# Tuning a minibinder against an archaeal 4Fe-4S protein

The starting design is a 71-residue minibinder with three helices and a pair of short strands. Its target is a 4Fe-4S dicluster domain-containing protein from Archaea.

Target sequence: MDSEGRRGIMLKKFVGVDPDKCTGCRICELVCSFEKEGVYNPRKSRIRVVRLGTVVNVAITCRLCDEPACVRACPREALTQDENGVIRVDNDKCDGCGWCVEACEFGAIMIHPELGKAYVCDLCDGDPQCIKWCPEEALELTTEEIVAQKARISTTRKLFEEFV

Starting binder: PPSMYELARKVRRLLIEEYGEDYFNYVVRDEGYPVYADEEVIELIMRKFGLSEEMARYAMVYVIHMYRQQQ

Folding the sequences together gives this model.
């Protein structure tokens, strides 16, 4: 890792989940929909909890990609990435076609159920409320490298427990 | 954390005492979920518990969550 230039790239963060702490309660979905829209409707949340089986809980938000496929896929040029990496949607240009939804490999961008426009996490402009109000403190601003490291540690612990 | 759930339980009891068991009946719904946006209620919560507006509004998030678990 080089000096300040590489550190700037490494400081680009998104909301990630610690699977050891998350219970899948979905309070973050209510928090997000309330913060962004003033309503308690999980279908309007920009964070989504996915439960795979009985034990896997994953919170999905925008990853603030370096080369956002959603922006490149938009035929109306309604999506842009700002200086902080947040994807911004111009509702006057967006026609709700859904190409950004298909382009996002994380499923992090969606079509709003009433407006019919793309909508996506904006980190609450640097004060993510989903992190603040999580009862298990399972959410944090993190990086892809940290998420990968936690996954490797979790796998190693599982293997170690099998030898004990 | 226990504090937000405990606060939410107290808030729920206050709302039931003040408005009755069906206090959610006047909440505007978007796809069937209750919305609690009455500013008078937020002010009551703030006054009764000595809370900031932020704390009162997010205590209501937990109250709504508990309500949904009972449905």
């Amino acid at each position: 890792m080089d000096s300040e230039g590489r550190r700037g790239i490494m400081l680009k963060k998104f909301v990630g989940v610690d699977p050891d702490k998350c219970t899948g309660c979905r309070i973050c979905e209510l928090v997000c929909s309330f913060e962004k829209e003033g309503v308690y409707n999980p279908r309007k949340s920009r964070i989504r909890v996915v439960r795979l089986g009985t034990v896997v809980n994953v919170a999905i938000t925008c990853r603030l990609c370096d080369e956002p496929a959603c922006v490149r896929a938009c035929p109306r040029e309604a999506l842009t990435q700002d200086e902080n990496g947040v994807i911004r949607v111009d509702n006057d240009k967006c026609d709700g076609c859904g190409w950004c939804v298909e382009a996002c490999e994380f499923g992090a961008i969606m079509i709003h159920p009433e407006l019919g426009k793309a909508y996506v996490c904006d980190l609450c402009d640097g004060d993510p409320q989903c992190i603040k109000w999580c009862p298990e403190e399972a959410l944090e601003l993190t990086t892809e490298e940290i998420v990968a490291q936690k996954a490797r540690i979790s796998t190693t612990r599982k293997l170690f427990e099998e030898f004990v | 954390p226990p504090s937000m759930y405990e606060l939410a339980r107290k808030v729920r009891r206050l709302l039931i005492e003040e408005y009755g068991e069906d206090y959610f009946n006047y909440v505007v719904r978007d796809e069937g979920y209750p919305v609690y946006a009455d500013e008078e209620v937020i002010e009551l919560i703030m006054r009764k518990f000595g809370l900031s507006e932020e704390m009162a509004r997010y205590a209501m998030v937990y109250v709504i969550h508990m309500y949904r678990q009972q449905q």

The binder's third helix makes most of the contacts. Along it, Glu54, Met55, Arg57, Tyr58, Val61, Tyr62, Ile64 and His65 meet a largely nonpolar target surface that includes Ile27, Leu30, Val31, Phe34, Tyr40, Trp133 and Pro135. From the first helix, binder Met4 rests on target Trp133, and binder Tyr5 on target Ile27 and Pro135. A binder loop brings Tyr33 against target Asn41.

All structures and binding effects here are computed estimates that experiments would need to confirm. Each variant is built from, and compared with, the baseline, meaning the best design so far. Swaps always refer to binder positions.

## 1. V35T+E54L+H65Q

The V35T+E54L+H65Q variant is predicted to bind the target less well. In the third helix, Leu54 still lies against target Trp133 but cannot form glutamate's salt bridge to Lys132. Gln65 hydrogen-bonds to the backbone of target Cys25 and packs against Ile27 and Leu30, while Thr35 loses valine's faint contact with the target loop. The missing salt bridge is a plausible cost, though the three swaps cannot be separated.

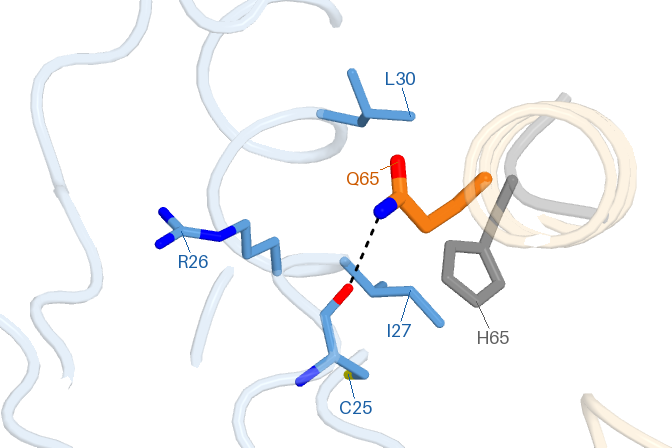
H65Q is shown with the old side chain in gray, the new one in orange, and target Cys25, Arg26, Ile27 and Leu30 in blue. Each close-up shows one of several predicted models, with close polar atoms joined by dashes; some don't hold up in repeat predictions, and the text doesn't count them.

## 2. Y58W

Built from the starting design, the Y58W variant is modelled as a far weaker binder. Tyr58, in the third helix, nestles among target Val31, Phe34 and Trp133 and hydrogen-bonds to Glu35. With tryptophan, no reliable bound arrangement emerges. The larger ring may fit poorly, and it lacks the hydroxyl.

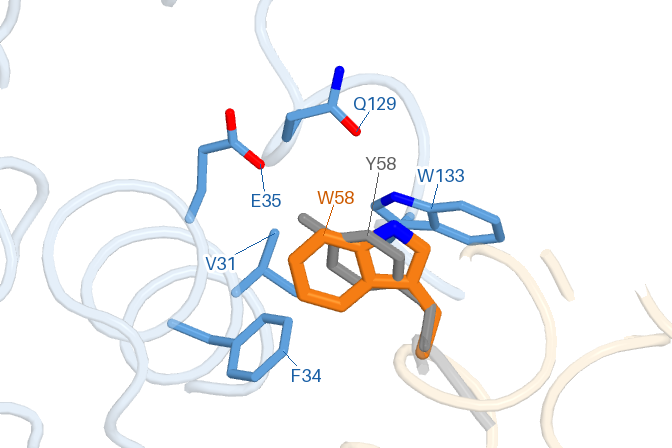
Y58W is shown with target Val31, Phe34, Glu35, Gln129 and Trp133.

## 3. Y58L

The Y58L variant's predicted grip on the target is much looser than the baseline's. Again the complex cannot be modelled with confidence. Leucine is hydrophobic but has neither a flat ring nor a group to bond with target Glu35. Since larger and smaller replacements both fare badly, the site seems to need tyrosine's combination of shape and polar tip.

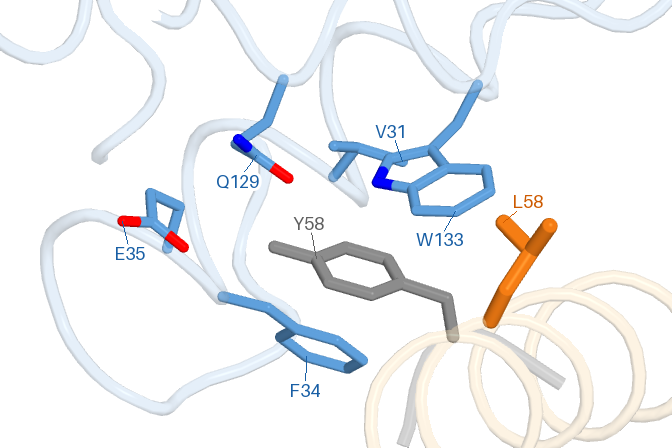
Y58L is shown with target Val31, Phe34, Glu35, Gln129 and Trp133.

## 4. V28F+D38R+I64V

The computed verdict on V28F+D38R+I64V is improved binding, and all three swaps enter the baseline. In the first strand, Val28 has no lasting target contact, whereas Phe28 reaches target Tyr40. The smaller Val64 keeps isoleucine's contact with that same ring. Position 38, in a loop, makes no steady contact before or after, and binder Pro1 now meets target Trp133. Added aromatic packing is an attractive explanation, but no swap is tested alone.

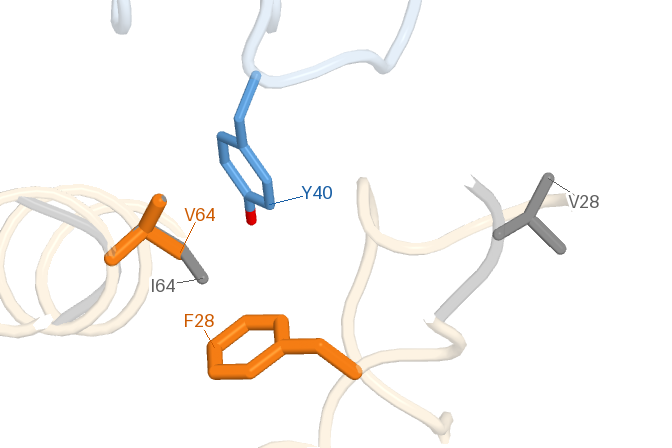
I64V and V28F are shown with target Tyr40.

## 5. E54F

The E54F variant is expected to bind the target far worse. Glu54 both packs against target Trp133 and pairs with Lys132, and phenylalanine leaves the binder without a convincing placement. Both hydrophobic replacements tried here remove the charge and appear in weaker predicted binders, suggesting that the salt bridge matters.

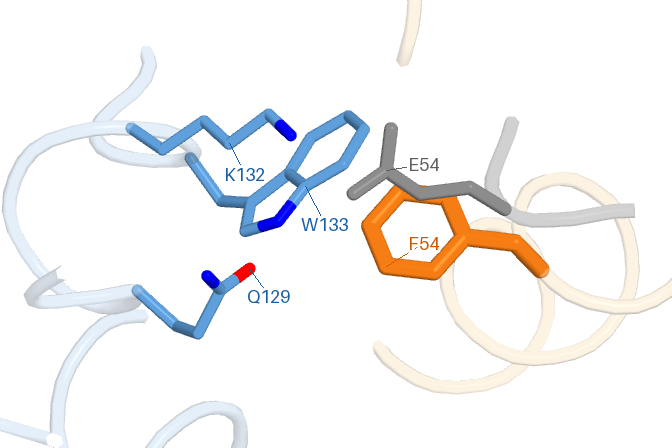
E54F is shown with target Gln129, Lys132 and Trp133.

## 6. F28Y

Next to the baseline, F28Y is the weaker binder in the prediction. Either ring packs against target Tyr40, so the contacts do not explain the drop. The added hydroxyl may be costly to shield from water without a hydrogen-bond partner.

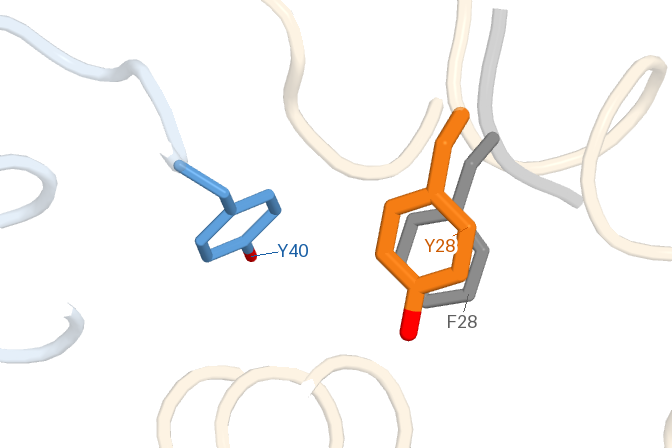
F28Y is shown with target Tyr40.

## 7. Y33P

The Y33P variant's modelled hold on the target is looser than before. In the current baseline, this loop tyrosine has no consistent target contact, and proline only grazes target Tyr40 and Asn41. Lost packing is therefore an unlikely cause. Proline's restricted backbone may instead disturb the approach to the second strand.

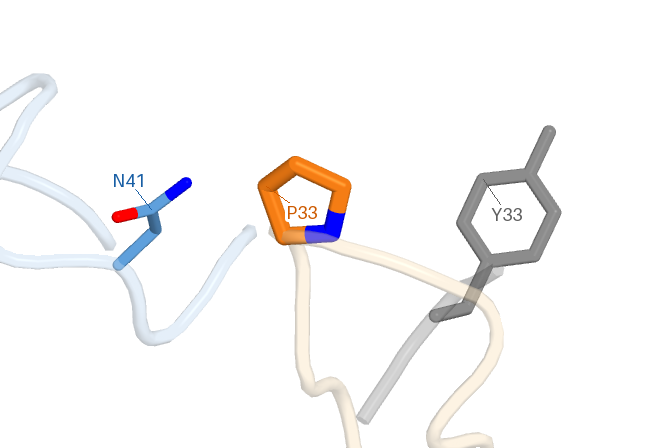
Y33P is shown with target Asn41, with the old binder overlaid on the new pose.

## 8. H65D

For H65D, the predicted verdict is reduced binding. His65, late in the third helix, packs against target Cys25 and Ile27, but aspartate keeps only Ile27. Other contacts shift: binder Tyr36 gains target Val39, for example, while binder Tyr5 loses target Ile27 and binder Val61 loses target Phe34. A short, charged side chain probably suits this nonpolar spot poorly.

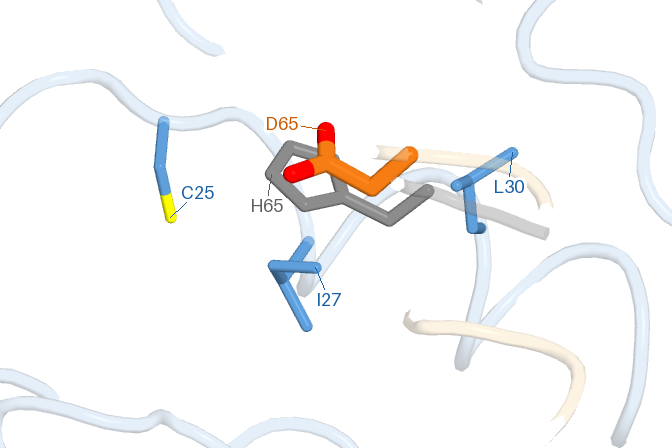
H65D is shown with target Cys25, Ile27 and Leu30.

## 9. F49L

The F49L variant is predicted to bind the target better and becomes the baseline. Position 49 lies in the second helix, where neither side chain makes steady contact with the target. The interface offers no explanation, though leucine might alter how the binder's own helices settle.

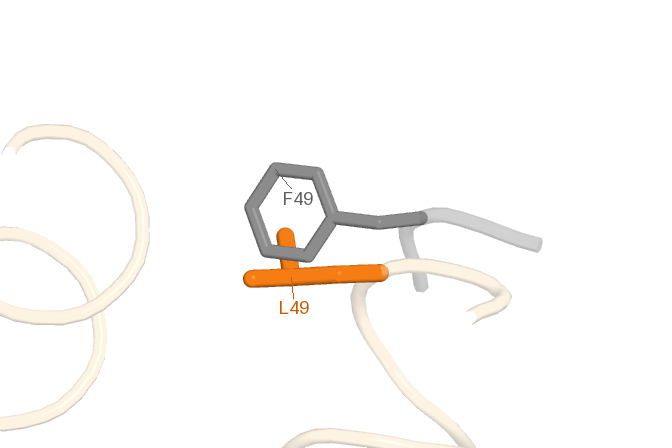
F49L is shown with no target residue near enough to be drawn.

## 10. V35P

Made from this new baseline, V35P is computed to be a much weaker binder. Valine and proline alike only brush target Gly38, Val39 and Tyr40, and binder Pro1 loses target Trp133. The cause may lie in the backbone: position 35 belongs to the second strand, and proline both distorts strands and lacks the amide hydrogen used in pairing them.

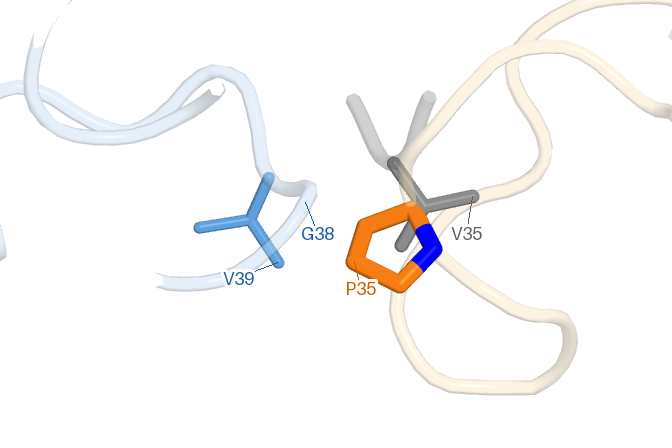
V35P is shown with target Gly38 and Val39.

## 11. F28L+P34I+A37Y

The F28L+P34I+A37Y variant's expected grip is far looser than the baseline's. Leu28 gives up phenylalanine's contact with target Tyr40. In the second strand, Ile34 packs against target Asn41 and Tyr37 against target Phe34 and Tyr40, where the old residues only skim the target. Binder Val35 also gains a backbone hydrogen bond to target Tyr40, while binder Pro1 loses target Trp133. The additions do not rescue the variant. Losing the ring at 28 may contribute, but no single swap can be blamed.

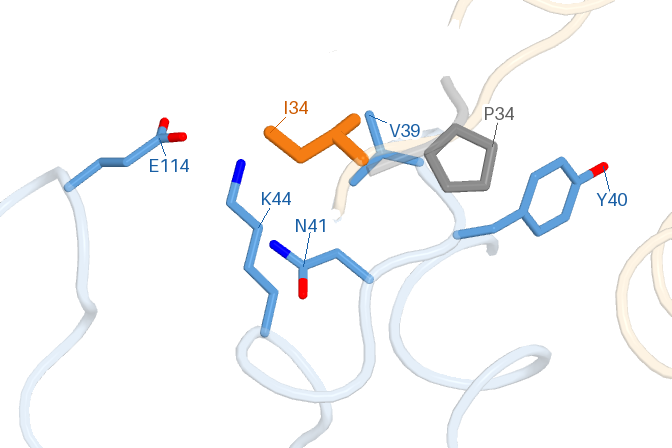
P34I is shown with target Val39, Tyr40, Asn41, Lys44 and Glu114.

## 12. H65M

The modelled verdict on H65M is greatly reduced binding. Methionine keeps histidine's contacts with target Cys25 and Ile27 and adds Arg26 and Leu30. However, binder Val61 loses target Val31 and Phe34, and binder Pro1 loses target Trp133. Histidine's compact ring may seat the helix better than the glutamine, aspartate or methionine tried in its place.

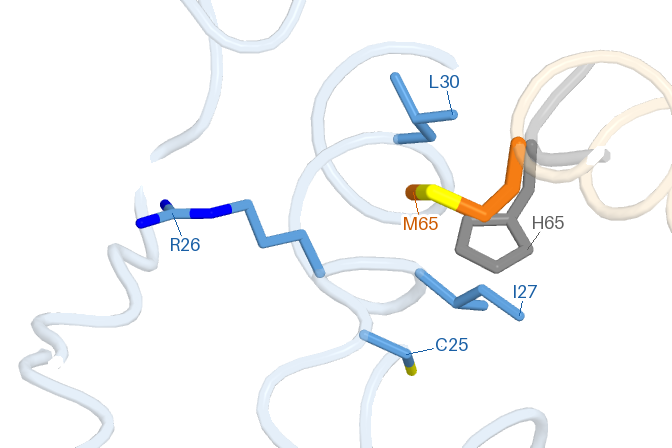
H65M is shown with target Cys25, Arg26, Ile27 and Leu30.

## 13. P2L+Y33E+Y62H

The P2L+Y33E+Y62H variant binds the target far worse, by prediction. In the baseline, Pro2 lightly touches target Pro135 and Glu137, and Tyr33 now lies against target Asn41 and Pro42. Tyr62, in the third helix, packs against target Ile27 and Pro135 and hydrogen-bonds to the Trp133 backbone. The variant yields no trustworthy complex. The shorter histidine may be unable to do both of Tyr62's jobs, though the other swaps could share responsibility.

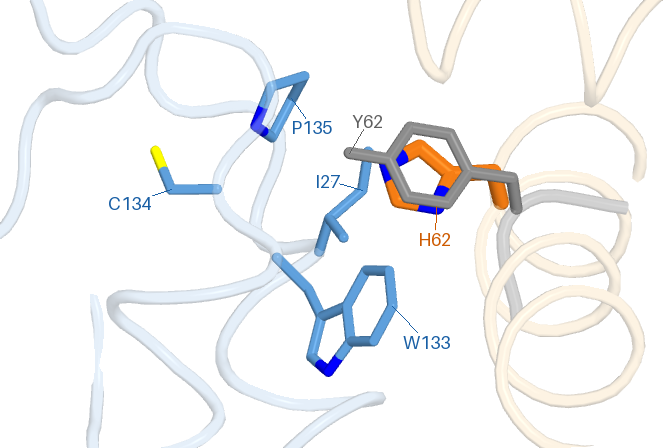
Y62H is shown with target Ile27, Trp133, Cys134 and Pro135.

## 14. Y5W

Set against the baseline, Y5W is predicted to be neither stronger nor weaker, and it is not kept. Tryptophan covers target Ile27 and Pro135 just as tyrosine does. Binder Pro2 gains packing against target Glu137, and binder Val35 a backbone hydrogen bond to target Tyr40, without evident benefit. This first-helix position appears to have room for either ring.

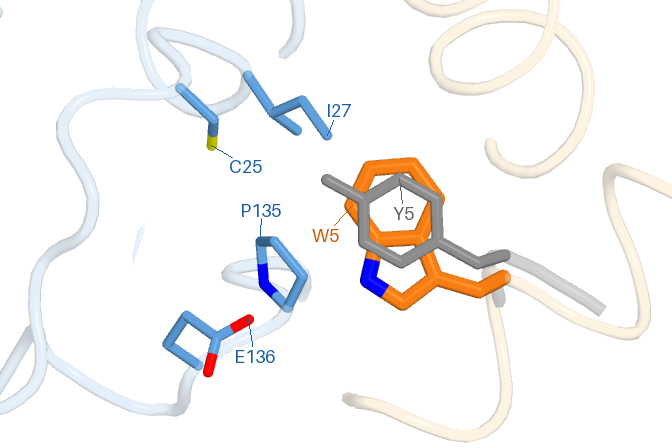
Y5W is shown with target Cys25, Ile27, Pro135 and Glu136.

## 15. P2M+Y62L+V64W

The P2M+Y62L+V64W variant's computed hold is much looser than before, and its position on the target is uncertain. Leucine removes Tyr62's ring and its hydrogen bond to the target Trp133 backbone. Tryptophan adds considerable bulk where Val64 meets target Tyr40, and methionine replaces the lightly engaged Pro2. Both variants lacking Tyr62 fare very badly, but both also change Pro2, so the cause remains open.

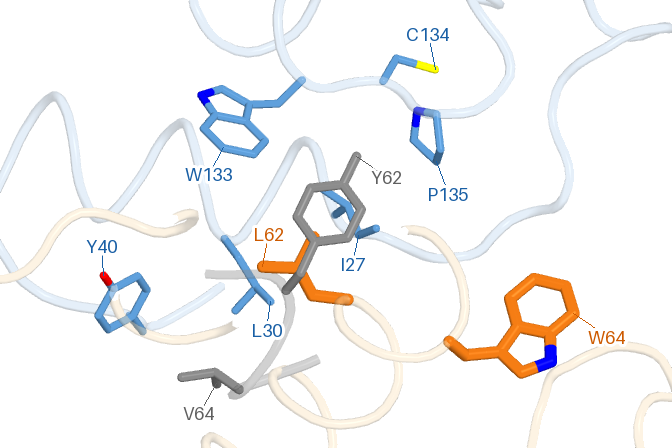
Y62L and V64W are shown with target Ile27, Leu30, Tyr40, Trp133, Cys134 and Pro135.

## 16. R57M

For R57M, the expected result is reduced binding. Methionine preserves this third-helix position's packing against target Phe34, though binder Pro1 loses target Trp133. The local contacts leave the drop unexplained. Arginine's positive charge may interact favorably with the aromatic ring in a way methionine cannot.

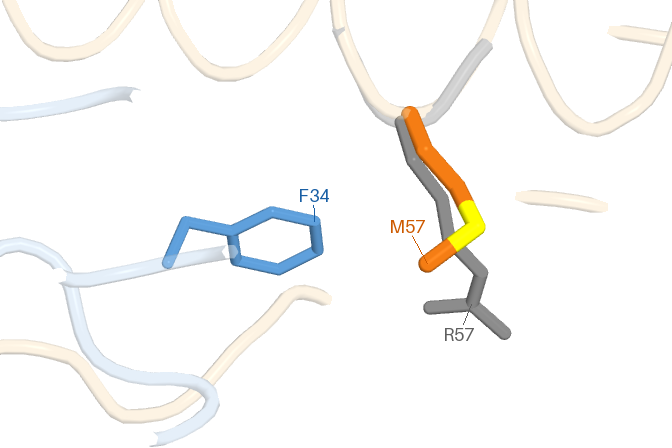
R57M is shown with target Phe34.

## 17. P34D

The P34D variant is predicted to bind the target better and becomes the baseline. Pro34 only grazes target Val39 and Tyr40. Aspartate packs against target Val39, hydrogen-bonds to Asn41 and forms a salt bridge with Lys44, although it also approaches the like-charged Glu114.

Next door, binder Val35 packs against target Tyr40 and bonds to it backbone to backbone, while binder Tyr36 meets target Val39. That backbone bond also appears in variants 11 and 14 without a gain, so aspartate's own polar contacts are the likelier explanation.

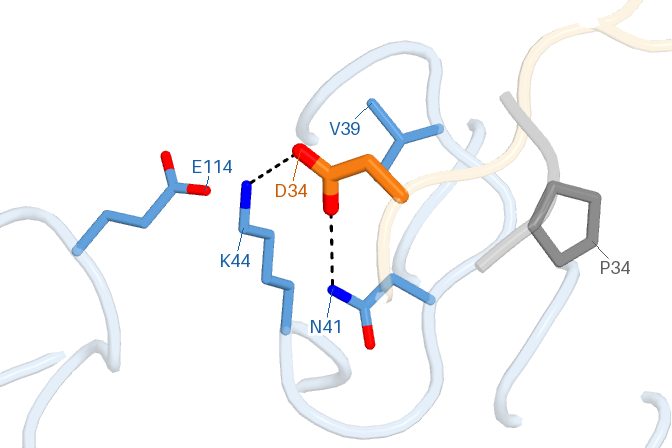
P34D is shown with target Val39, Asn41, Lys44 and Glu114, with the old binder overlaid on the new pose.

## The final design

The best design overall carries V28F+P34D+D38R+F49L+I64V. It is predicted to bind far better than the starting design, and its interface is modelled with confidence.

Final binder: PPSMYELARKVRRLLIEEYGEDYFNYVFRDEGYDVYAREEVIELIMRKLGLSEEMARYAMVYVVHMYRQQQ

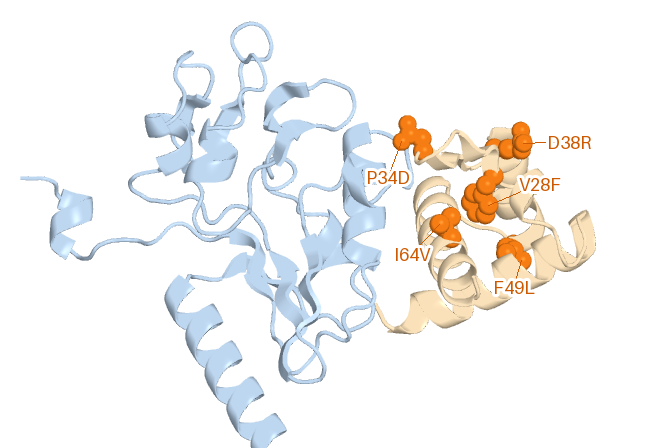
The final complex shows the target in pale blue and the binder in pale orange, with side chains that differ from the start as orange spheres.

## What this target wants from a binder

The predictions favor keeping the third helix's main contacts. The clearest cases are Tyr58, with its ring among target Val31, Phe34 and Trp133 and its hydroxyl at Glu35, and His65 against target Cys25 and Ile27. They also favor an acidic residue at binder position 54 for target Lys132, and arginine at 57 beside target Phe34. Tyr62 looks worth keeping, though it is never changed alone. Binder position 5 accepts tyrosine or tryptophan over target Ile27 and Pro135.

The binder's strands offer more room for predicted gains. Phenylalanine at 28 is preferred to tyrosine against target Tyr40, and aspartate at 34 suits target Asn41 and Lys44. Away from the interface, leucine is favored over phenylalanine at 49.

The models argue against proline at binder positions 33 and 35, and against trading charged or hydrogen-bonding interface residues for purely hydrophobic ones. Extra contacts alone are a poor guide: the predictions favor side chains that match the local chemistry while leaving the third helix well seated.